# An antibody Fv against phosphoribosylformylglycinamidine synthase

The target was an archaeal phosphoribosylformylglycinamidine synthase, possibly a single domain of it.

Target sequence: MKTFLKVIFNSEGTKPSEVVGRLRSLGFSLIKGEQDMVYDWPDSATADDAIWFADKIQATLQGFNVYFELETLD

Starting heavy (HC) and light (LC) chains, each numbered sequentially: VH: EVKLLESGPGLVQPSQTLSLTCTVSGFSLTSYLVSWVRQPPGKGLEWIAAIAQDGYTDYNSALKSRLSINRDTSKSQVFLKMNSLQTEDTAIYFCTRTTPVGIFEYWGPGTMVTVSS VL: DIQMTQSPPSLSASLGDKVTITCQASQDIGSLLAWYQQKPGKAPRQLIRYASELLLGTPSRFSGSGSGRDFSFSISNVASEDIASYYCLQVYPFDTFGAGTKLEIK

Predicted starting complex, target first:
Amino acid sequence: MKTFLKVIFNSEGTKPSEVVGRLRSLGFSLIKGEQDMVYDWPDSATADDAIWFADKIQATLQGFNVYFELETLD
Amino acid sequence: EVKLLESGPGLVQPSQTLSLTCTVSGFSLTSYLVSWVRQPPGKGLEWIAAIAQDGYTDYNSALKSRLSINRDTSKSQVFLKMNSLQTEDTAIYFCTRTTPVGIFEYWGPGTMVTVSS
Amino acid sequence: DIQMTQSPPSLSASLGDKVTITCQASQDIGSLLAWYQQKPGKAPRQLIRYASELLLGTPSRFSGSGSGRDFSFSISNVASEDIASYYCLQVYPFDTFGAGTKLEIK
Repeated sequence: MKTFLKVIFNSEGTKPSEVVGRLRSLGFSLIKGEQDMVYDWPDSATADDAIWFADKIQATLQGFNVYFELETLD
Repeated sequence: EVKLLESGPGLVQPSQTLSLTCTVSGFSLTSYLVSWVRQPPGKGLEWIAAIAQDGYTDYNSALKSRLSINRDTSKSQVFLKMNSLQTEDTAIYFCTRTTPVGIFEYWGPGTMVTVSS
Repeated sequence: DIQMTQSPPSLSASLGDKVTITCQASQDIGSLLAWYQQKPGKAPRQLIRYASELLLGTPSRFSGSGSGRDFSFSISNVASEDIASYYCLQVYPFDTFGAGTKLEIK
């Protein structure tokens, strides 16, 4: 299971390098392509785990004036 | 079976550098964050540092100037160094594995570090 | 910075009592809170995740509740093996432990 993240930066918001650093502290890694970052879930995580991670990502990015999209795939 | 084991010097003198090793088994360091948490005698728990799956490092801001965390993924080891030790750095030092949501679900037994002249 | 205020710092209970420990976060953390038990000389053990979800192996006499800023942890029917220190941990955005609550059985 993998969680992909795309961040939409705002010129009025937090610097991209700081946003990316915060997300790497959660365990995201940068990737090439349509999505900006990926988290590789070890073993079979549940849908509840993915929802809790989404809540933590929202909390981590609060006040940064960015938008983000998540996609969790098997 | 997930296991973590700390090793360190036990007794060190003030101003010296602490070097701790966390040896892990049952999981890959490229799949989980590993954190260090310390506990002074009779006191609460304090998170001090972490290393993420991709090697990104994070530190408790109050301690950051004295800390360095690193790893050797091929040996399944995480290393913590702390410079300029003081007596208030006396604590049990634990390494832990965290989930993606920052929950400390697996702990080592801890290693006692005493900073004394 | 998020601060966690845990109370009380210590509790004395009789076997069979219900005890309650509280944690208050300095800002809204949703349900991103965990509860830990630490017996003397041992590493902490997680009992509850996501404020209220018991981990596998956590006895059903333990419970957690709350969201936002105010959280409670309760032990129903306190047993002698429950002698420990209990810690809340906020997991938003970086981990911070509460100061702990020492439970003693009288």

Every structure and binding outcome here came from computation rather than experiment.

## The flanks and the Trp52–Lys56 helix

Step 1 combined HC p.Ser31Glu and HC p.Tyr56Leu. Ser31 had grazed target Asp40 and Pro42, while Tyr56 lay against target Gly21, Arg24 and Ser25. Set against the starting design, the variant was a weaker predicted binder and was dropped. Glu31 only brushed Asp40, and Leu56 lost Gly21, perhaps because a branched chain covers this helix less well than a ring.

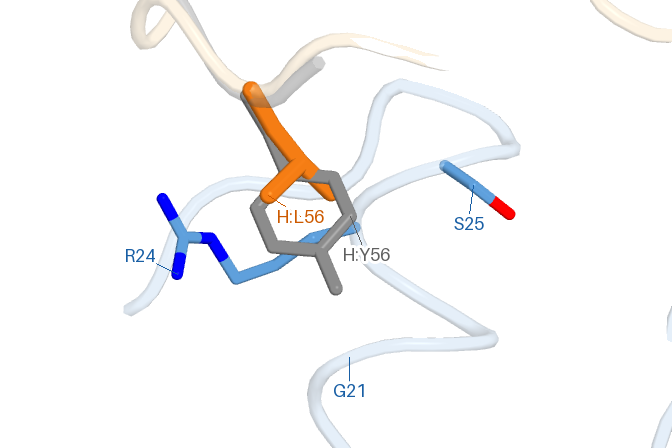
HC p.Tyr56Leu beside target Gly21, Arg24 and Ser25, with the old side chain gray, the new one orange and target residues blue. Only one of the repeated predictions is pictured each time, with dashes for its possible hydrogen bonds; some don't hold up in repeat predictions, and the text doesn't count them.

Step 2 introduced LC p.Leu32Phe and LC p.Val91Ser. Leu32 had rested on target Lys56, to which Val91 made a backbone hydrogen bond. The pair seemed to enhance predicted affinity and was carried forward. Ser91 kept the bond, and Phe32 spread across target Trp52, Asp55 and Lys56. The wider coverage may have helped, although neither mutation was tested alone.

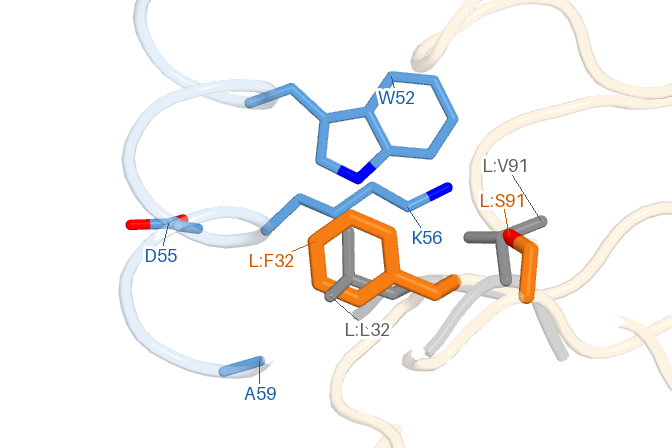
LC p.Leu32Phe and p.Val91Ser with target Trp52, Asp55, Lys56 and Ala59.

Step 3 made HC p.Val101Ser and LC p.Phe32Asp. Val101 had contacted target Trp41 and Asp49, and Phe32 its three helix residues. The design was now predicted to bind far less readily, and both were discarded. Ser101 held no stable contact, while Asp32 gained a salt bridge to Lys56 but lost Trp52 and Asp55. The ion pair apparently could not repay the lost packing.

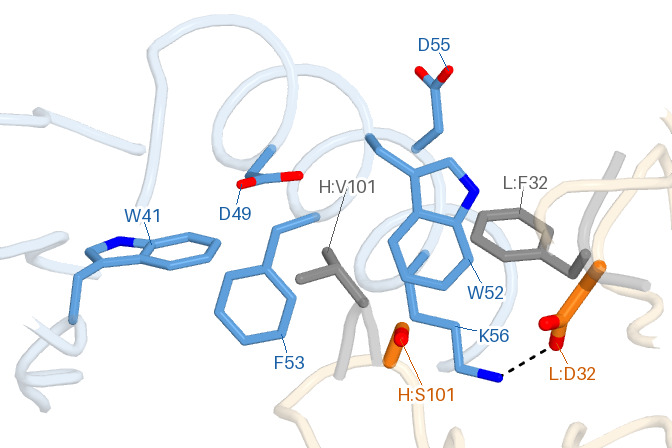
LC p.Phe32Asp and HC p.Val101Ser with target Trp41, Asp49, Trp52, Asp55 and Lys56.

Step 4 paired HC p.Leu33Arg with HC p.Tyr56Val. Leu33 had skimmed target Ser25, Leu26 and Gly27, near Tyr56 on its helix. Against the best design so far, this was a much weaker predicted binder and was set aside. Arg33 grazed only Ser25, Val56 missed Gly21, and HC Val101 left target Trp41. Both the missing ring and the added charge were plausible causes.

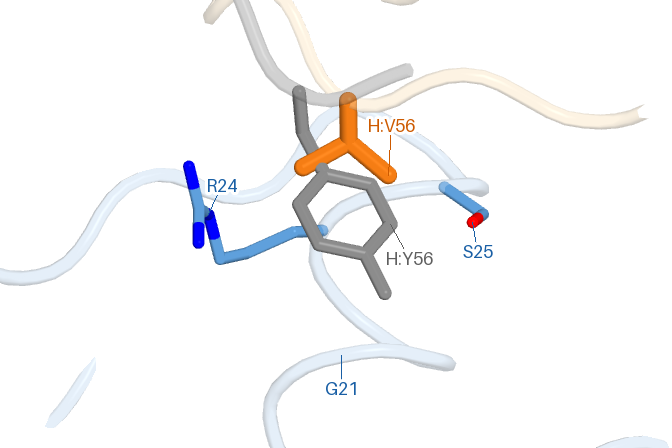
HC p.Tyr56Val with target Gly21, Arg24 and Ser25.

## The CDR3 loops and the Gly27 and Pro42 patches

Step 5 tried LC p.Ser91Gly and LC p.Tyr92Glu. Ser91 had bonded to target Lys56, and Tyr92 covered target Ala59. The mutations appeared to diminish predicted affinity and were not kept. Gly91 preserved the backbone bond, but Glu92 left Ala59 and LC Pro93 slipped off target Thr60. A carboxylate was probably a poor cover for alanine's methyl group.

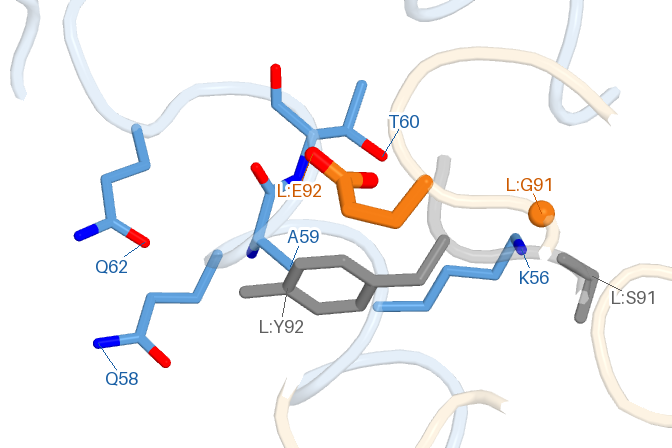
LC p.Tyr92Glu and p.Ser91Gly with target Lys56, Ala59 and Thr60.

Step 6 brought HC p.Tyr56Arg and HC p.Pro100Trp. Tyr56 had covered target Gly21, Arg24 and Ser25; Pro100 nestled against target Tyr39 and Phe53, with a backbone bond to Lys56. Modelled binding became far poorer, and the pair was rejected. No reliable complex emerged, so repulsion from Arg24 and crowding by tryptophan remained conjectures.

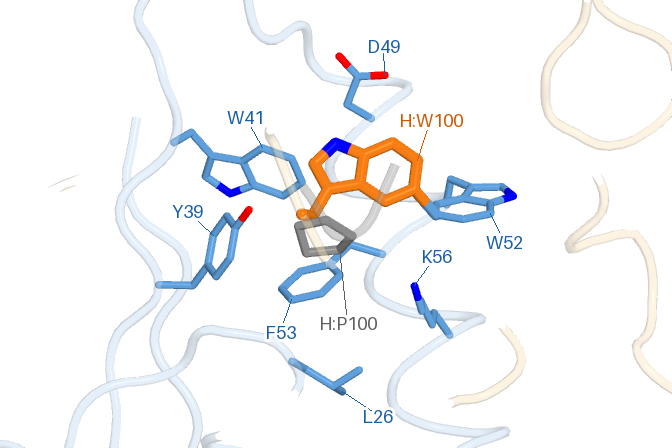
HC p.Pro100Trp with target Tyr39, Trp41, Phe53 and Lys56.

Step 7 combined HC p.Tyr32Phe and HC p.Leu33Val. Tyr32 had rested on target Pro42, and Leu33 lightly met target Ser25 through Gly27. The variant was a weaker predicted binder than the best design so far, which stood. Phe32 retained Pro42, Val33 grazed only Gly27, and neighboring residues gained contacts, leaving the decline without a clear explanation.

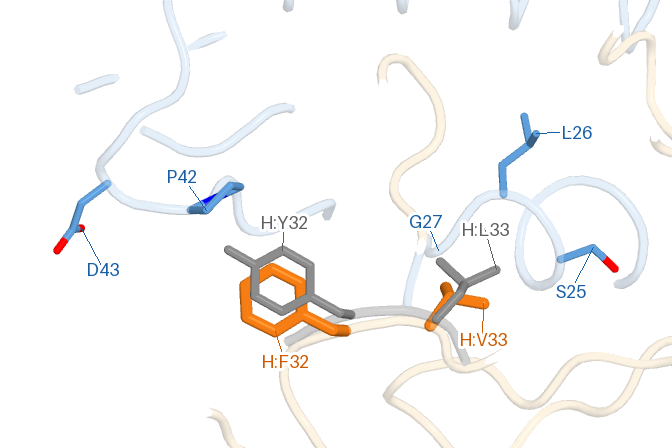
HC p.Tyr32Phe and p.Leu33Val with target Ser25, Leu26, Gly27 and Pro42.

Step 8 introduced HC p.Gln53Asn and HC p.Gly102Arg. Gln53 had leaned on target Gly27, while Gly102 had no lasting partner. These seemed to raise predicted affinity, and both joined the best design so far. Asn53 added a hydrogen bond to the Gly27 backbone, suggesting that the shorter amide fitted well. Arg102 brushed target Asp43, Ser44 and Asp49, where positive charge may have been welcome.

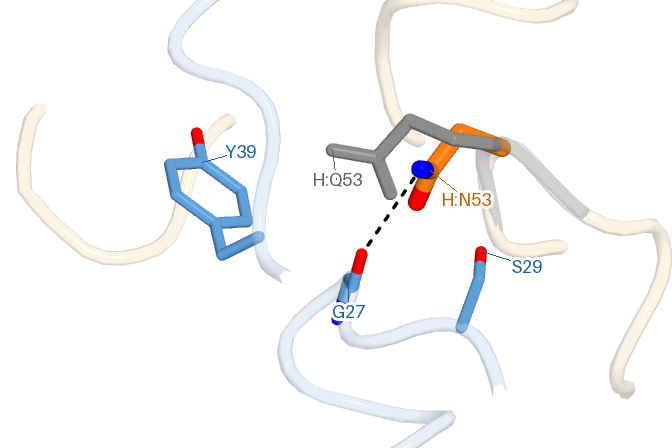
HC p.Gln53Asn with target Gly27, Ser29 and Tyr39.

## The rim of the interface

Step 9 made HC p.Asp58Asn and LC p.Phe94Glu, whose original residues had touched target Ser25 and Arg22, respectively. The design was predicted to bind about as before, so neither was adopted. Asn58 loosened and Glu94 lost contact, while HC Arg102 formed a salt bridge with target Asp49. Gains may have offset losses.

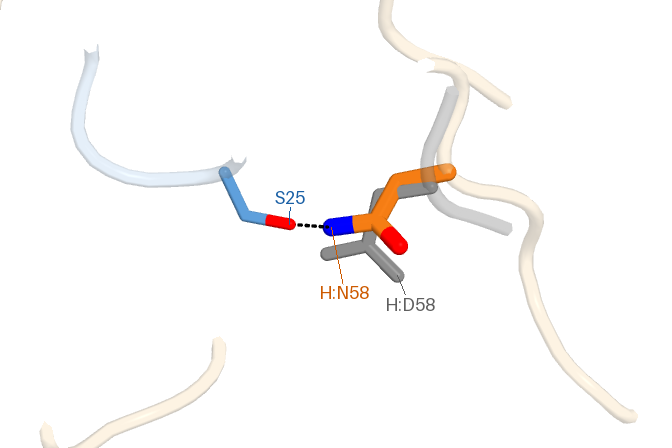
HC p.Asp58Asn with target Ser25.

Step 10 restored two starting residues through HC p.Arg102Gly and LC p.Ser91Val. Arg102 had skirted target Asp43, Ser44 and Asp49, and Ser91 bonded to target Lys56. The variant was a weaker predicted binder, so Arg102 and Ser91 stayed. Val91 kept the bond, whereas Gly102 made no stable contact. Losing charge near the aspartates was a plausible cause, though not an isolated one.

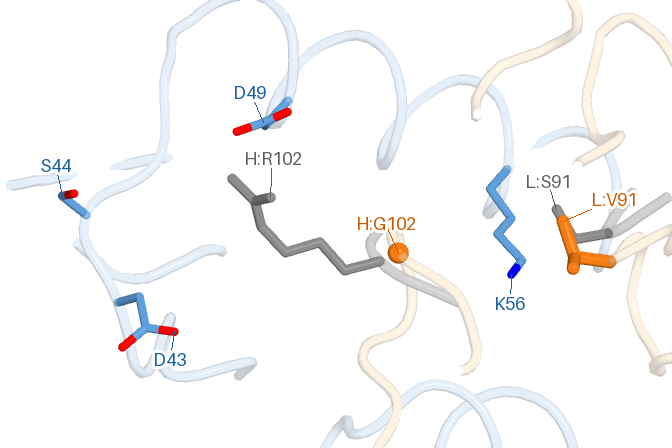
HC p.Arg102Gly and LC p.Ser91Val with target Asp43, Ser44, Asp49 and Lys56.

Step 11 removed two hydroxyls with HC p.Tyr56Phe and LC p.Tyr50Phe. Tyr56 had covered target Gly21, Arg24 and Ser25; Tyr50 met target Trp52 and hydrogen-bonded to Asp49. Predicted affinity seemed essentially intact, and the tyrosines were retained. The Ser25 contact and Asp49 bond disappeared, but both rings stayed packed, suggesting that they mattered more than the hydroxyls.

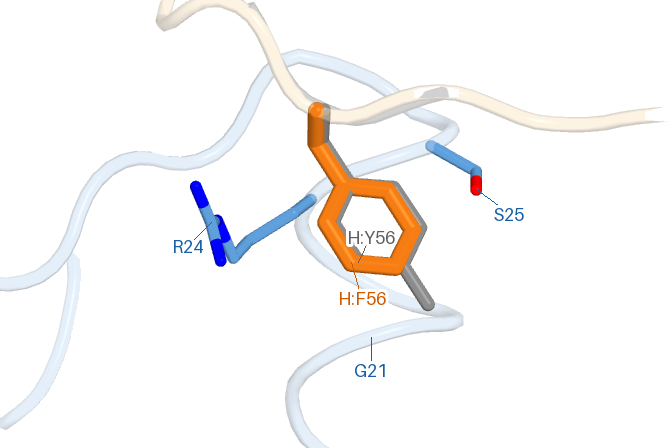
HC p.Tyr56Phe with target Gly21, Arg24 and Ser25.

Step 12 paired HC p.Leu33Tyr with LC p.Ser31Leu. Leu33 had skimmed target Ser25 through Gly27, and Ser31 touched target Trp52. The design was now expected to bind much less readily and was abandoned. Both replacements kept those contacts, but LC Phe32 lost Trp52 and LC Tyr50 its bond to target Asp49. Added bulk may have displaced the neighbors.

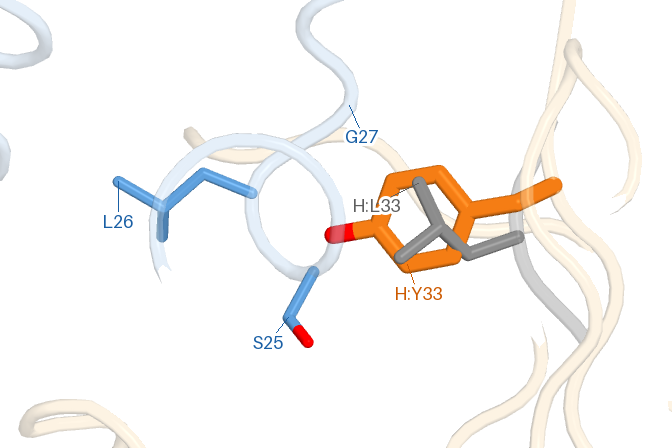
HC p.Leu33Tyr with target Ser25, Leu26 and Gly27.

Step 13 tried HC p.Tyr32Arg and HC p.Asn53Ser. Tyr32 had rested on target Pro42 and now also bonded to Asp43, while Asn53 held the target Gly27 backbone. This was a far weaker predicted binder than the best design so far and was dropped. Arg32 kept Pro42 and bonded to the target's Asp40 and Trp41 backbone, but Ser53 merely grazed Gly27. The new bonds apparently did not replace the old ones.

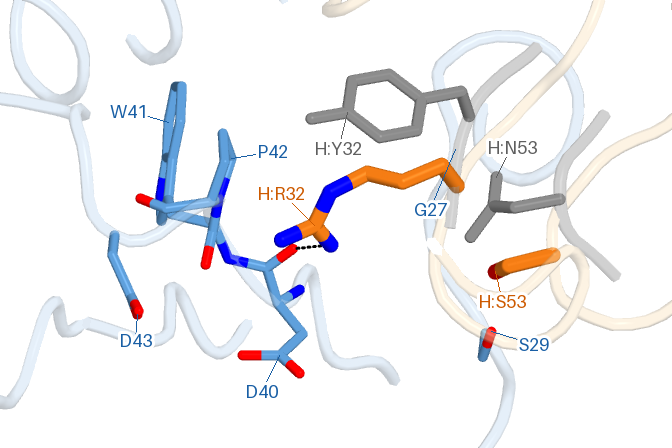
HC p.Tyr32Arg and p.Asn53Ser with target Gly27, Asp40, Trp41, Pro42 and Asp43.

Step 14 combined HC p.Ile103Pro and LC p.Pro93Gly. Ile103 had scarcely reached target Lys56, and Pro93 sat on target Thr60. The pair seemed to leave predicted affinity about level and was not adopted. Neither replacement held a contact, while HC Arg102 bridged to target Asp49. The lost contacts were probably minor or compensated.

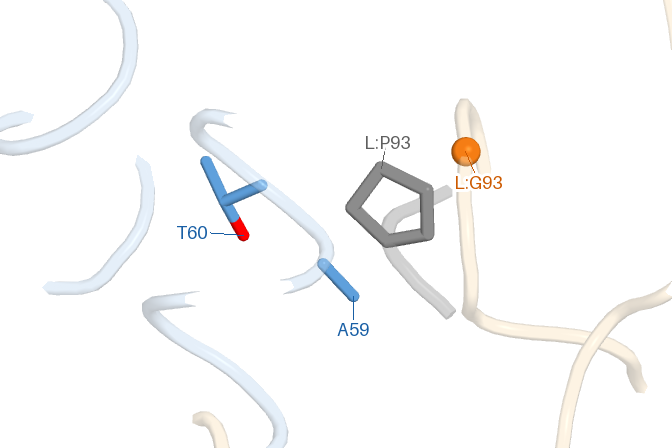
LC p.Pro93Gly with target Ala59 and Thr60.

## The CDR1 loops and the partners of Arg24 and Lys56

Step 15 made HC p.Tyr32Lys and LC p.Phe32Arg. The tyrosine had engaged target Pro42 and Asp43, and the phenylalanine target Trp52, Asp55 and Lys56. The design was predicted to bind far less readily and was discarded. Its placement was too uncertain to read contacts, but losing two rings and putting positive charge near Lys56 could both have hurt.

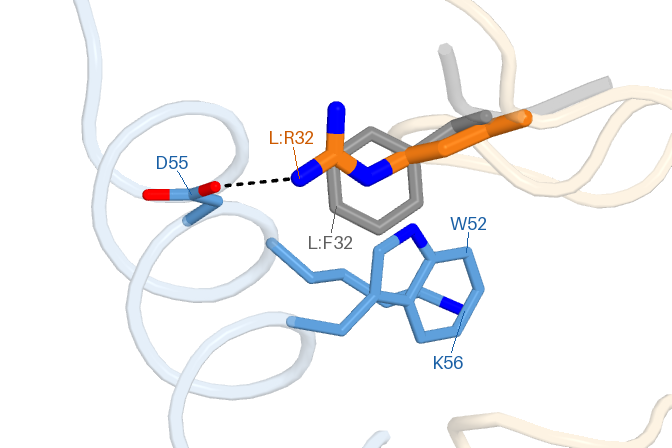
LC p.Phe32Arg with target Trp52, Asp55 and Lys56.

Step 16 introduced HC p.Asp54Tyr and LC p.Ser91Glu. Asp54 had formed a salt bridge with target Arg24, and Ser91 a backbone bond with target Lys56. The variant was a weaker predicted binder, leaving the best design so far unchanged. Tyr54 traded Arg24 for target Gly27, Phe28, Ser29 and Asp40, and Glu91 kept the bond. These contacts did not clearly account for the decline.

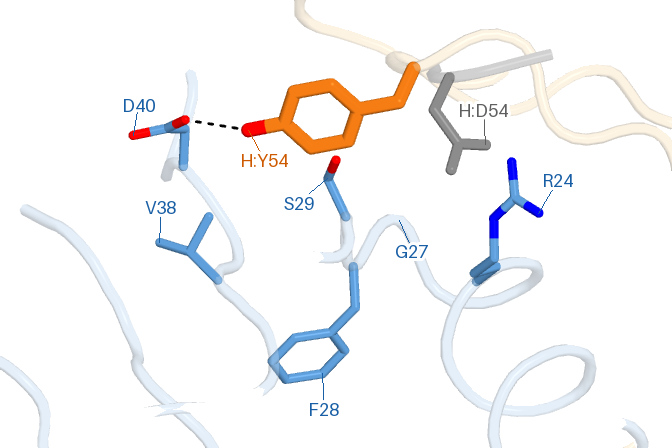
HC p.Asp54Tyr with target Arg24, Gly27, Phe28, Ser29 and Asp40.

Step 17 tried LC p.Ser31Arg and LC p.Phe32Asn. Both original residues had touched target Trp52, with Phe32 also covering Asp55 and Lys56. Predicted affinity appeared largely preserved, and neither was carried forward. Arg31 only brushed Trp52 and Asn32 kept only Lys56, but LC Glu53 moved onto Trp52, possibly standing in for the ring.

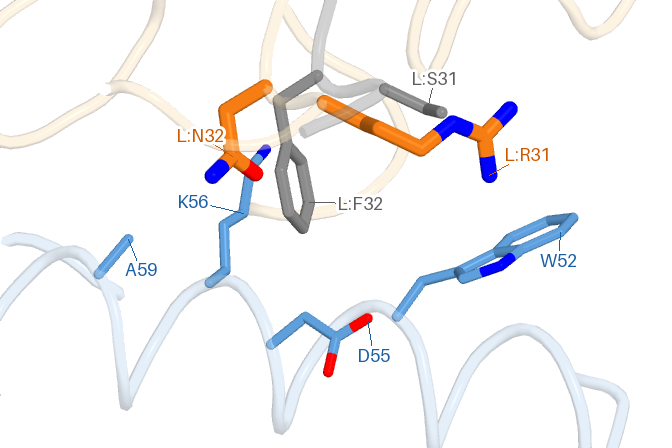
LC p.Phe32Asn and p.Ser31Arg with target Trp52, Asp55 and Lys56.

Step 18 paired HC p.Asp54Gly with LC p.Ser91Trp, replacing the residues bonded to target Arg24 and Lys56, respectively. The design was expected to bind much as before, and the pair was not kept. Gly54 lost contact, Trp91 packed against Lys56 in place of the bond, and HC Arg102 bridged to target Asp49. The Arg24 salt bridge therefore seemed replaceable.

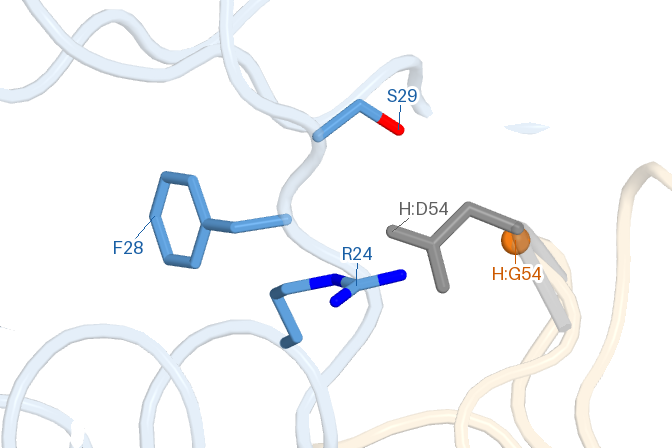
HC p.Asp54Gly with target Arg24, Phe28 and Ser29.

## The interface as a whole

The best design overall came from step 8 and carried LC p.Leu32Phe, LC p.Val91Ser, HC p.Gln53Asn and HC p.Gly102Arg. It was predicted to bind far better than the start, with a confidently modelled interface.

Final sequences: VH: EVKLLESGPGLVQPSQTLSLTCTVSGFSLTSYLVSWVRQPPGKGLEWIAAIANDGYTDYNSALKSRLSINRDTSKSQVFLKMNSLQTEDTAIYFCTRTTPVRIFEYWGPGTMVTVSS VL: DIQMTQSPPSLSASLGDKVTITCQASQDIGSFLAWYQQKPGKAPRQLIRYASELLLGTPSRFSGSGSGRDFSFSISNVASEDIASYYCLQSYPFDTFGAGTKLEIK

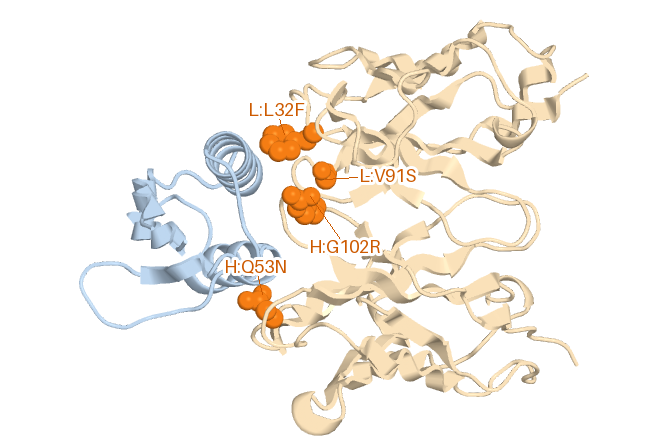
The final complex, with the target pale blue, the binder pale orange and side chains that differ from the start as orange spheres.

The predictions favored a nonpolar center, with HC Pro100 and Val101 against target Tyr39, Trp41 and Phe53. Around it they favored rings: tyrosine or phenylalanine at HC 56 over target Gly21 and Arg24 and at LC 50 on Trp52, and tyrosine at HC 32 on Pro42 and LC 92 on Ala59. LC 32 did best with phenylalanine along target Trp52, Asp55 and Lys56, although asparagine was tolerated alongside LC Arg31.

The favored polar residues were HC Asn53 at the target Gly27 backbone, HC Arg102 near the target's aspartates, and LC Ser91 beside target Lys56. HC 54, 58 and 103 and LC 93 and 94 looked more forgiving.

Because mutations came in pairs, the warnings were tentative. The predictions argued against charge at either chain's position 32 or at LC 92, nonaromatic residues at HC 56, replacing HC Leu33, and disturbing HC Pro100 or Val101.